# Substitutions in a minibinder against a sulfurtransferase

The target is a sulfurtransferase from Entomoplasmatales.

Target sequence: MKDFVSNKDFKKMIKNGWIAVDVRTVYELSFLTKIQEAINCPYPDIIKNMDKLFPDKDSKLIFFCNAGNRSGLVARTYRHQGYKNAYFLQNGIEGLENNF

Starting binder sequence: SEEAFRKAAETEDGKAFVAALKKSPKMQKLKDRLPEIFAKIAKGEKSEEVRAFVLALYDLIDAGHEPARKFAEQVFN

Structure prediction before any mutation:
């Protein structure tokens, strides 16, 4: 079962109503590129508050960070808790910037 | 502040962090420019050098490198 999406799929899914969730910290975001369409829910609070943040377990979620490490952990944890539409951006925002 | 970054980098954990940071591919041409990078961070400057440093720092934190985590905690708090 695949828990990641490619850059191409990420962009298409956002256009189709999927929620892009940036799990990076506020401190690193003050120096790094943001995705305007994304909401910021930093790790580890994104895990600790999943029921409150996304009470609908059918929510269509794509988590991302710089390279995919934190967001991969988030996606797997969400899936374990019943969020079957939880994915992460395979190579993070760094992968997207390399395709500019 | 720049001074806080330099002092943190001179501790035992800071030296271990800097050594690991210098091995990062993201820091290839930036190994000897850390004082300049610290000054830019203290000013809030967004540049390719600062971006590379922040990405390399969080690569180490995400991999469980405790000196990097302690460095970030010390200078961002």
């Amino acid at each position: 079962m695949k828990d990641f999406v490619s850059n191409k799929d990420f962009k298409k899914m956002i256009k189709n109503g999927w929620i892009a969730v940036d799990v990076r910290t506020v401190y690193e975001l003050s120096f790094l590129t943001k995705i305007q369409e994304a909401i910021n829910c930093p790790y580890p609070d994104i895990i600790k508050n999943m029921d409150k943040l996304f009470p609908d377990k059918d929510s269509k979620l794509i988590f991302f960070c710089n390279a995919g490490n934190r967001s991969g952990l988030v996606a797997r944890t969400y899936r374990h808790q019943g969020y079957k539409n939880a994915y992460f951006l395979q190579n993070g925002i760094e992968g997207l910037e390399n395709n500019f | 502040s720049e001074e806080a970054f330099r002092k943190a980098a001179e501790t035992e954990d800071g030296k271990a962090f800097v050594a690991a940071l210098k091995k990062s591919p993201k820091m290839q041409k930036l190994k000897d420019r850390l004082p300049e990078i610290f000054a830019k961070i203290a000013k809030g400057e967004k540049s390719e050098e600062v971006r590379a440093f922040v990405l390399a720092l969080y690569d180490l934190i995400d991999a469980g490198h405790e000196p990097a985590r302690k460095f970030a905690e010390q200078v961002f708090n």

Nothing here comes from a binding measurement; every structure and outcome is a prediction.

## Trial 1: K26Y, D62R and F76E

Problem: The binder's K26 and D62 form salt bridges with the target's E94 and R70, respectively, and its F76 rests against target Y27. Do K26Y, D62R and F76E make a better or a worse binder?

Solution: A worse one, by prediction, with no reliable bound arrangement. Both salt bridges lose their charge pairing, and an acid replaces an aromatic ring, so any of the substitutions could be responsible. The starting design remains the parent sequence, the best so far.

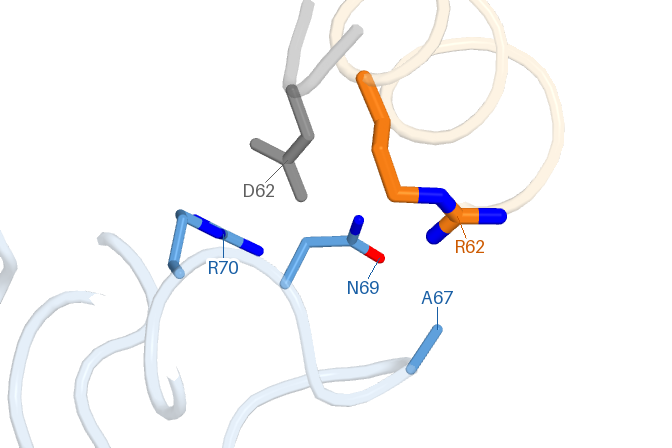
D62R beside target A67, N69 and R70, with the old side chain gray, the new one orange and target residues blue. In every panel, a dashed line is a polar contact in that particular model; some don't hold up in repeat predictions, and the text doesn't count them.

## Trial 2: R51Y, V54W and L55Y

Problem: On binder helix 4, R51, V54 and L55 all touch target L32. R51 also pairs with target E97, V54 meets E28 and F31, and L55 reaches N66 and E94. Are R51Y, V54W and L55Y tolerated without loss of affinity?

Solution: No, predicted affinity falls, and the binder's placement becomes uncertain. So many large rings together may crowd the surface around L32. The set is dropped.

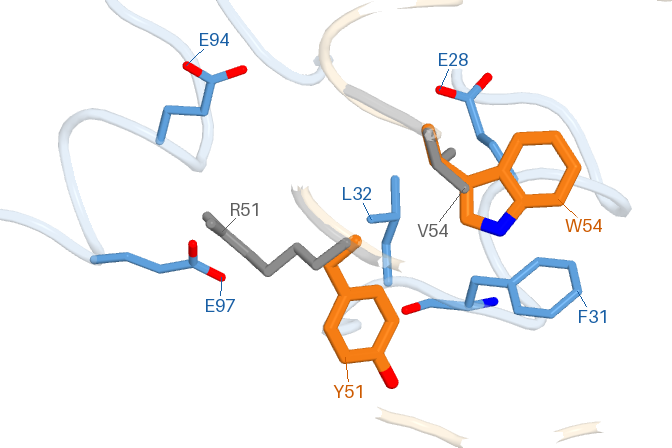
R51Y and V54W, overlaid on the parent's pose, with target E28, F31, L32, E94 and E97.

## Trial 3: V54A

Problem: The binder's V54 nestles among target E28, F31 and L32. Is V54A, on its own, bad news for binding?

Solution: Yes, modelled binding weakens and no dependable complex emerges. Alanine suits a helix, but it probably leaves a gap where valine's branches meet the hydrophobic F31 and L32. Valine stays.

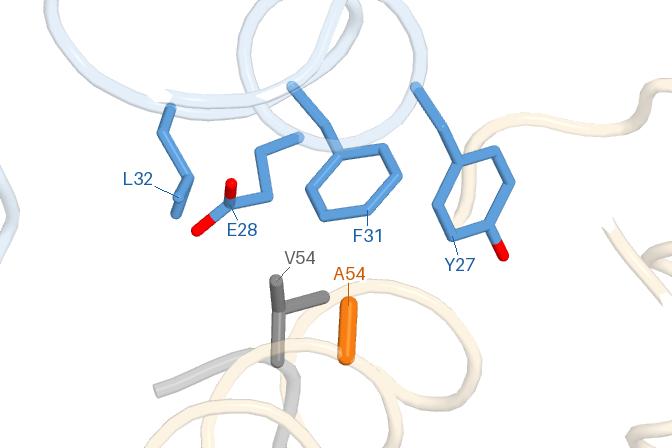
V54A with target Y27, E28, F31 and L32.

## Trial 4: K26P and Y58H

Problem: The binder's loop residue K26 pairs with target E94, while Y58 on helix 4 hydrogen-bonds to target T25 and leans on E28. How do K26P and Y58H look for binding?

Solution: Poor; predicted binding deteriorates, and the docking is unclear. Proline removes a charge and constrains the loop, while histidine offers a smaller, more polar ring. Either could matter, and neither is kept.

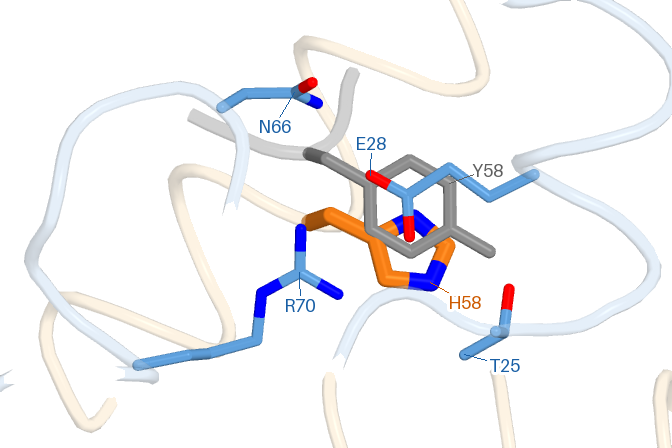
Y58H with target T25, E28, N66 and R70.

## Trial 5: F76V

Problem: F76, in the binder's C-terminal loop, lies against target Y27. What should we expect from F76V?

Solution: Expect much stronger binding. V76 still touches Y27, so the contacts alone don't explain the gain. A compact, branched side chain may fit beside the target's ring more easily than another ring does. F76V enters the parent sequence.

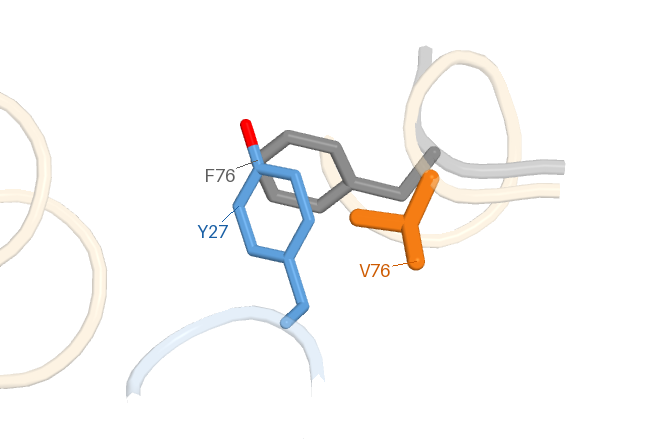
F76V beside target Y27.

## Trial 6: A4I and I41N

Problem: A4, on binder helix 1, has no lasting contact with the target, and I41, on helix 3, touches target F31. Do A4I and I41N make a better or a worse binder?

Solution: A better one, in the prediction. N41 lies against target Y27 and hydrogen-bonds to it. The binder's V54 and L57 also gain contact with Y27, and Y58 meets target R70 as D62 loses its close packing there.

Asparagine's amide may help seat Y27, although I4, still off the interface, could contribute indirectly. Both substitutions carry forward.

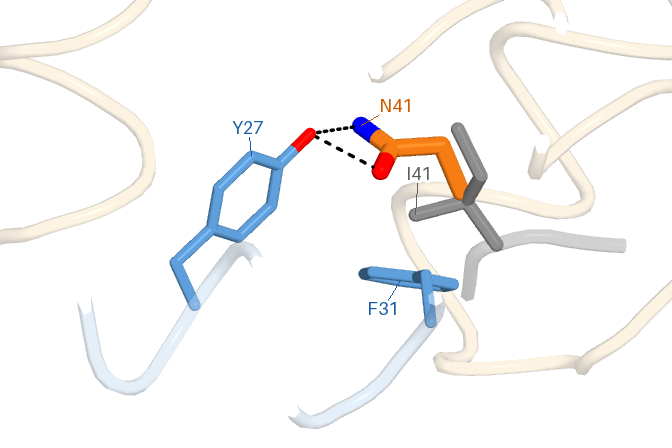
I41N with target Y27 and F31.

## Trial 7: A16K and L55Y

Problem: A16, on binder helix 2, makes no steady target contact, while L55 touches target L32, N66 and E94. Are A16K and L55Y tolerated without loss of affinity?

Solution: Yes, and predicted affinity even improves. Y55 keeps leucine's partners and adds a hydrogen bond to target E97, while K16 stays clear of the target. Tyrosine plausibly suits this partly hydrophobic, partly polar patch, though its effect is not isolated.

Both join the parent sequence. The loss in trial 2 may therefore have come from the substitutions accompanying L55Y.

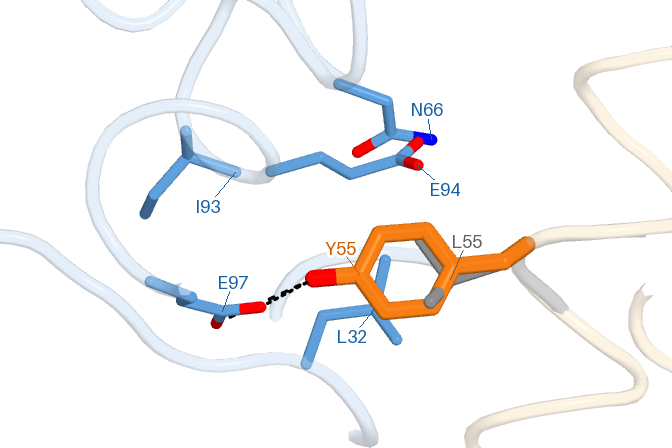
L55Y with target L32, N66, I93, E94 and E97.

## Trial 8: D62H

Problem: The binder's D62, on helix 4, now touches target N69 and retains its salt bridge with R70. Is D62H bad news for binding?

Solution: Yes, very bad news: predicted binding drops sharply, with no trustworthy placement. Histidine cannot supply the negative charge that complements arginine, which is the likely cause. D62 stays.

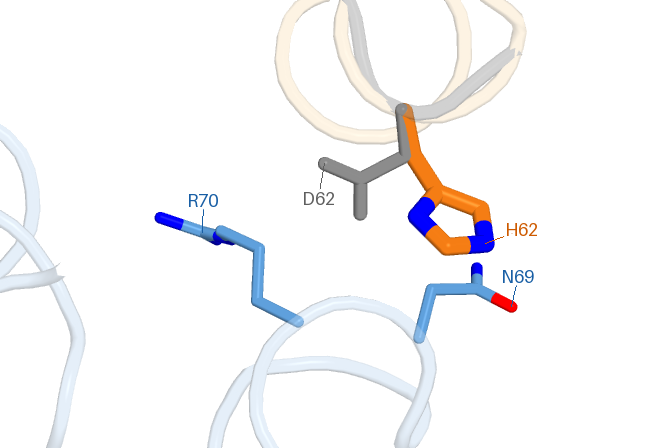
D62H, overlaid on the parent's pose, with target N69 and R70.

## Trial 9: E45R and V50M

Problem: The binder's loop residue E45 only grazes target F31, while V50 on helix 4 sits against it. How do E45R and V50M look for binding?

Solution: Very poor; computed binding deteriorates greatly. Both new residues meet F31 much as before, but the binder's L57 and V75 lose touch with target Y27. The longer methionine or the reversed charge may shift the binder, though the contacts don't readily explain so large a drop. Neither is kept.

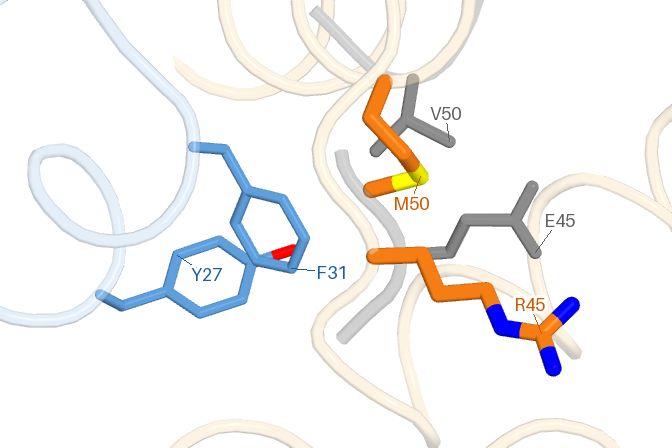
V50M and E45R with target Y27 and F31.

## Trial 10: V54A and Y55K

Problem: The binder's V54 contacts target Y27, E28, F31 and L32. Its neighbor Y55 covers target L32, N66 and E94 and hydrogen-bonds to E97. What should we expect from V54A with Y55K?

Solution: Expect far weaker binding, with no clear bound position. V54A was already unfavorable alone. Lysine might pair with the nearby glutamates, but it lacks tyrosine's broad ring for covering L32. The parent sequence stands.

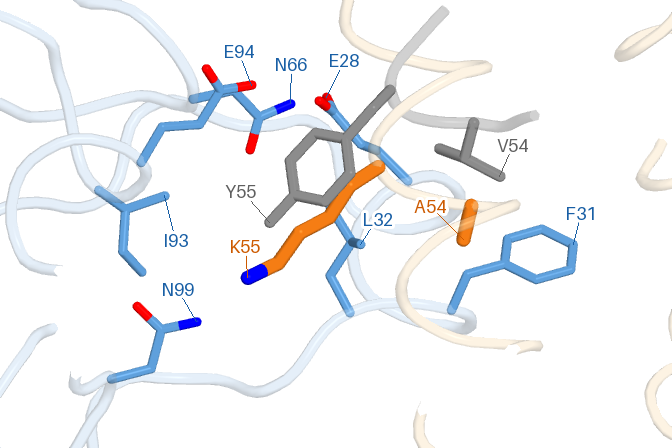
Y55K and V54A with target E28, F31, L32, N66, I93, E94 and N99.

## Trial 11: R51H and Y55F

Problem: The binder's R51 and Y55 both touch target L32 and both engage E97, through a salt bridge and a hydrogen bond, respectively. Do R51H and Y55F make a better or a worse binder?

Solution: A far worse one, as modelled, and its pose is unresolved. Histidine lacks arginine's reach and dependable charge, and phenylalanine lacks the hydroxyl. Removing both polar links to this acidic patch may be costly, but their shares cannot be separated. Both substitutions are discarded.

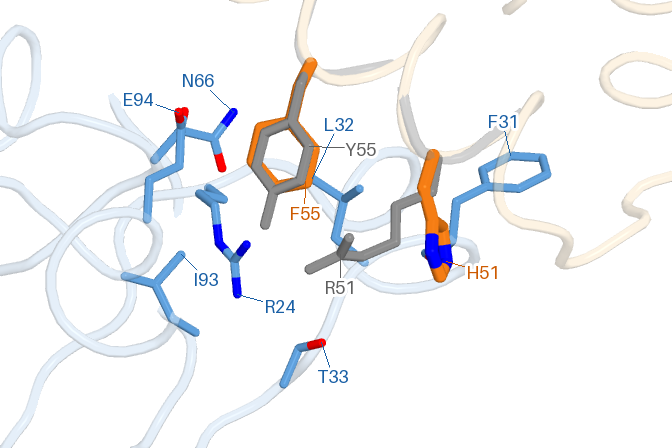
Y55F and R51H, overlaid on the parent's pose, with target R24, F31, L32, T33, N66, I93 and E94.

## Trial 12: K46E

Problem: K46, in a binder loop, just brushes target S30 and F31. Is K46E tolerated without loss of affinity?

Solution: No, predicted affinity falls steeply, and no convincing complex forms. Such light contacts don't explain the result. The new negative charge might repel target E28 or unsettle the binder's own loop beside E45. Lysine stays.

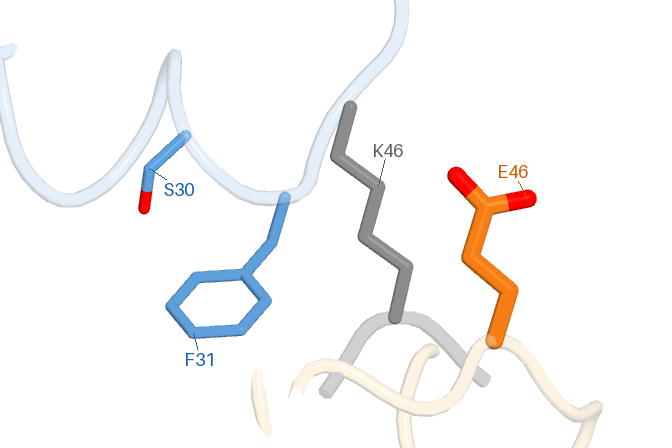
K46E with target S30 and F31.

## Trial 13: Y58F, H65F and V76I

Problem: The binder's Y58 hydrogen-bonds to target T25 and touches Y27, E28 and R70. Its loop residue H65 has no steady target partner, and V76 meets target Y27. Are Y58F, H65F and V76I bad news for binding?

Solution: No, they are predicted to be good news. F58 trades the hydrogen bond for close contact with T25 and keeps its other partners, I76 stays on Y27, and F65 remains off the interface. The binder's N41 gains contact with target F31 and D62 closes in on R70, while L57 and V75 leave Y27.

The ring at 58 apparently matters more than its hydroxyl, but no substitution can take sole credit. All three enter the parent sequence.

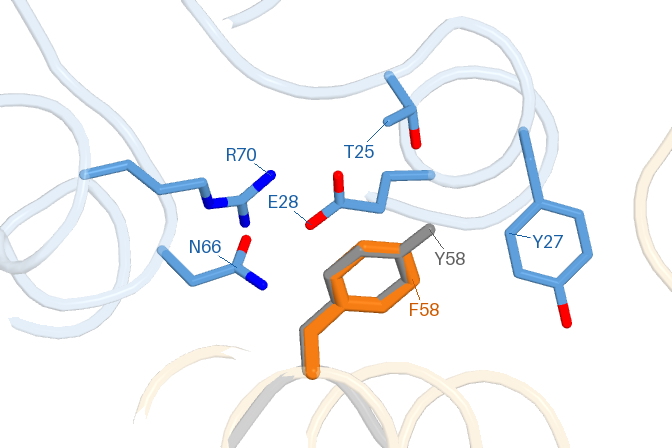
Y58F with target T25, Y27, E28, N66 and R70.

## Trial 14: Y55K and I76Y

Problem: The binder's Y55 lies across target L32, N66 and E94, now without its hydrogen bond to E97, and I76 touches target Y27. How do Y55K and I76Y look for binding?

Solution: Very poor; modelled binding is much weaker and the docking uncertain. Position 55 loses its ring, while 76 regains the aromatic bulk whose removal helped in trial 5. Either may hurt, and neither is kept.

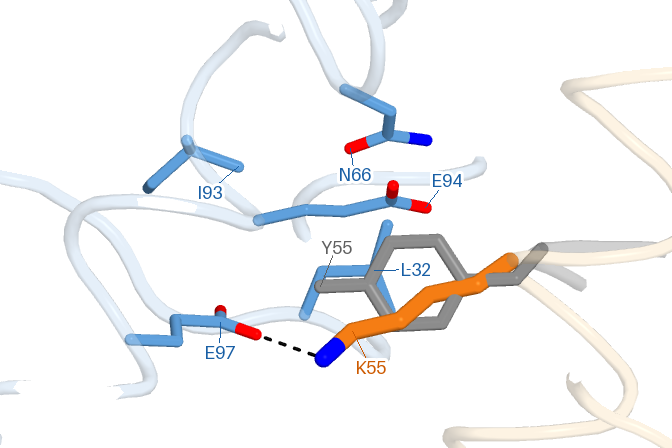
Y55K with target L32, N66, I93, E94 and E97.

## Trial 15: K26N, G44W and Y55L

Problem: The binder's K26 pairs with target E94, its loop residue G44 skims F31, and Y55 covers L32, N66 and E94. What should we expect from K26N, G44W and Y55L?

Solution: Expect much weaker binding, without a well-defined pose. Asparagine cannot form the salt bridge, tryptophan may strain a loop that relies on glycine's flexibility, and leucine reverses the earlier L55Y. The cause could be any of these, and the parent sequence is unchanged.

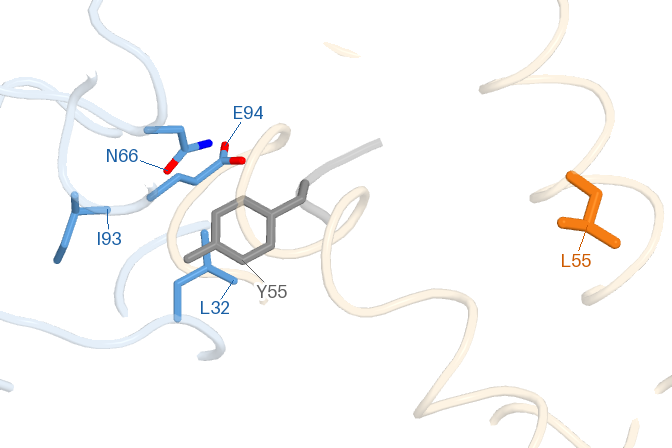
Y55L, overlaid on the parent's pose, with target L32, N66, I93 and E94.

## Trial 16: V18I, K43S and V54F

Problem: V18 on binder helix 2 and K43 on helix 3 have no lasting target contacts, while V54 sits among target Y27, E28, F31 and L32. Do V18I, K43S and V54F make a better or a worse binder?

Solution: A far worse one, by prediction, with no reliable placement. Phenylalanine may overfill the space at 54, as tryptophan may have in trial 2, though the other substitutions could disturb the binder's fold. None is kept.

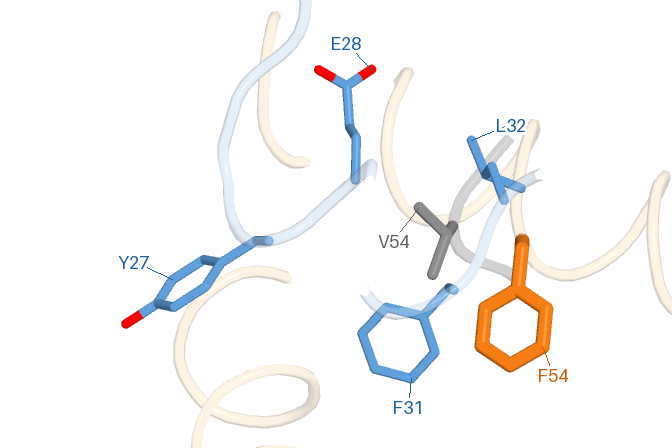
V54F with target Y27, E28, F31 and L32.

## The final design

The best design comes from trial 13 and carries A4I, A16K, I41N, L55Y, Y58F, H65F and F76I. It is predicted to bind far better than the starting design, with a confidently modelled interface.

Final binder sequence: SEEIFRKAAETEDGKKFVAALKKSPKMQKLKDRLPEIFAKNAKGEKSEEVRAFVYALFDLIDAGFEPARKFAEQVIN

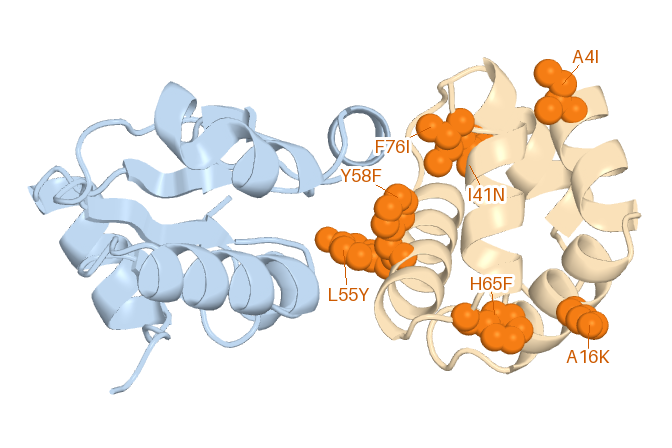
The whole final complex, with the target pale blue, the binder pale orange and side chains that differ from the start as orange spheres.

## What this target wants

The predictions favor a binder whose helix 4 covers the target's Y27, F31 and L32. Valine at binder position 54 appears to be the size that fits, with V50 against F31 and R51 against L32. The favored designs have tyrosine at 55, spanning target L32, N66 and E94, and a six-membered ring at 58, whose hydroxyl seems dispensable.

Around target Y27, the predictions favor valine or isoleucine at binder position 76 and, less certainly, a hydrogen-bonding asparagine at 41. They also favor keeping the salt bridges from binder D62 to target R70 and from binder K26 to target E94, although K26 was never changed alone.

The clearest things to avoid, each predicted to hurt on its own, are shrinking V54 to alanine, replacing D62's acid with histidine and reversing K46's charge. Large rings at 54 and lysine at 55 also look unfavorable, but that evidence comes only from combined substitutions.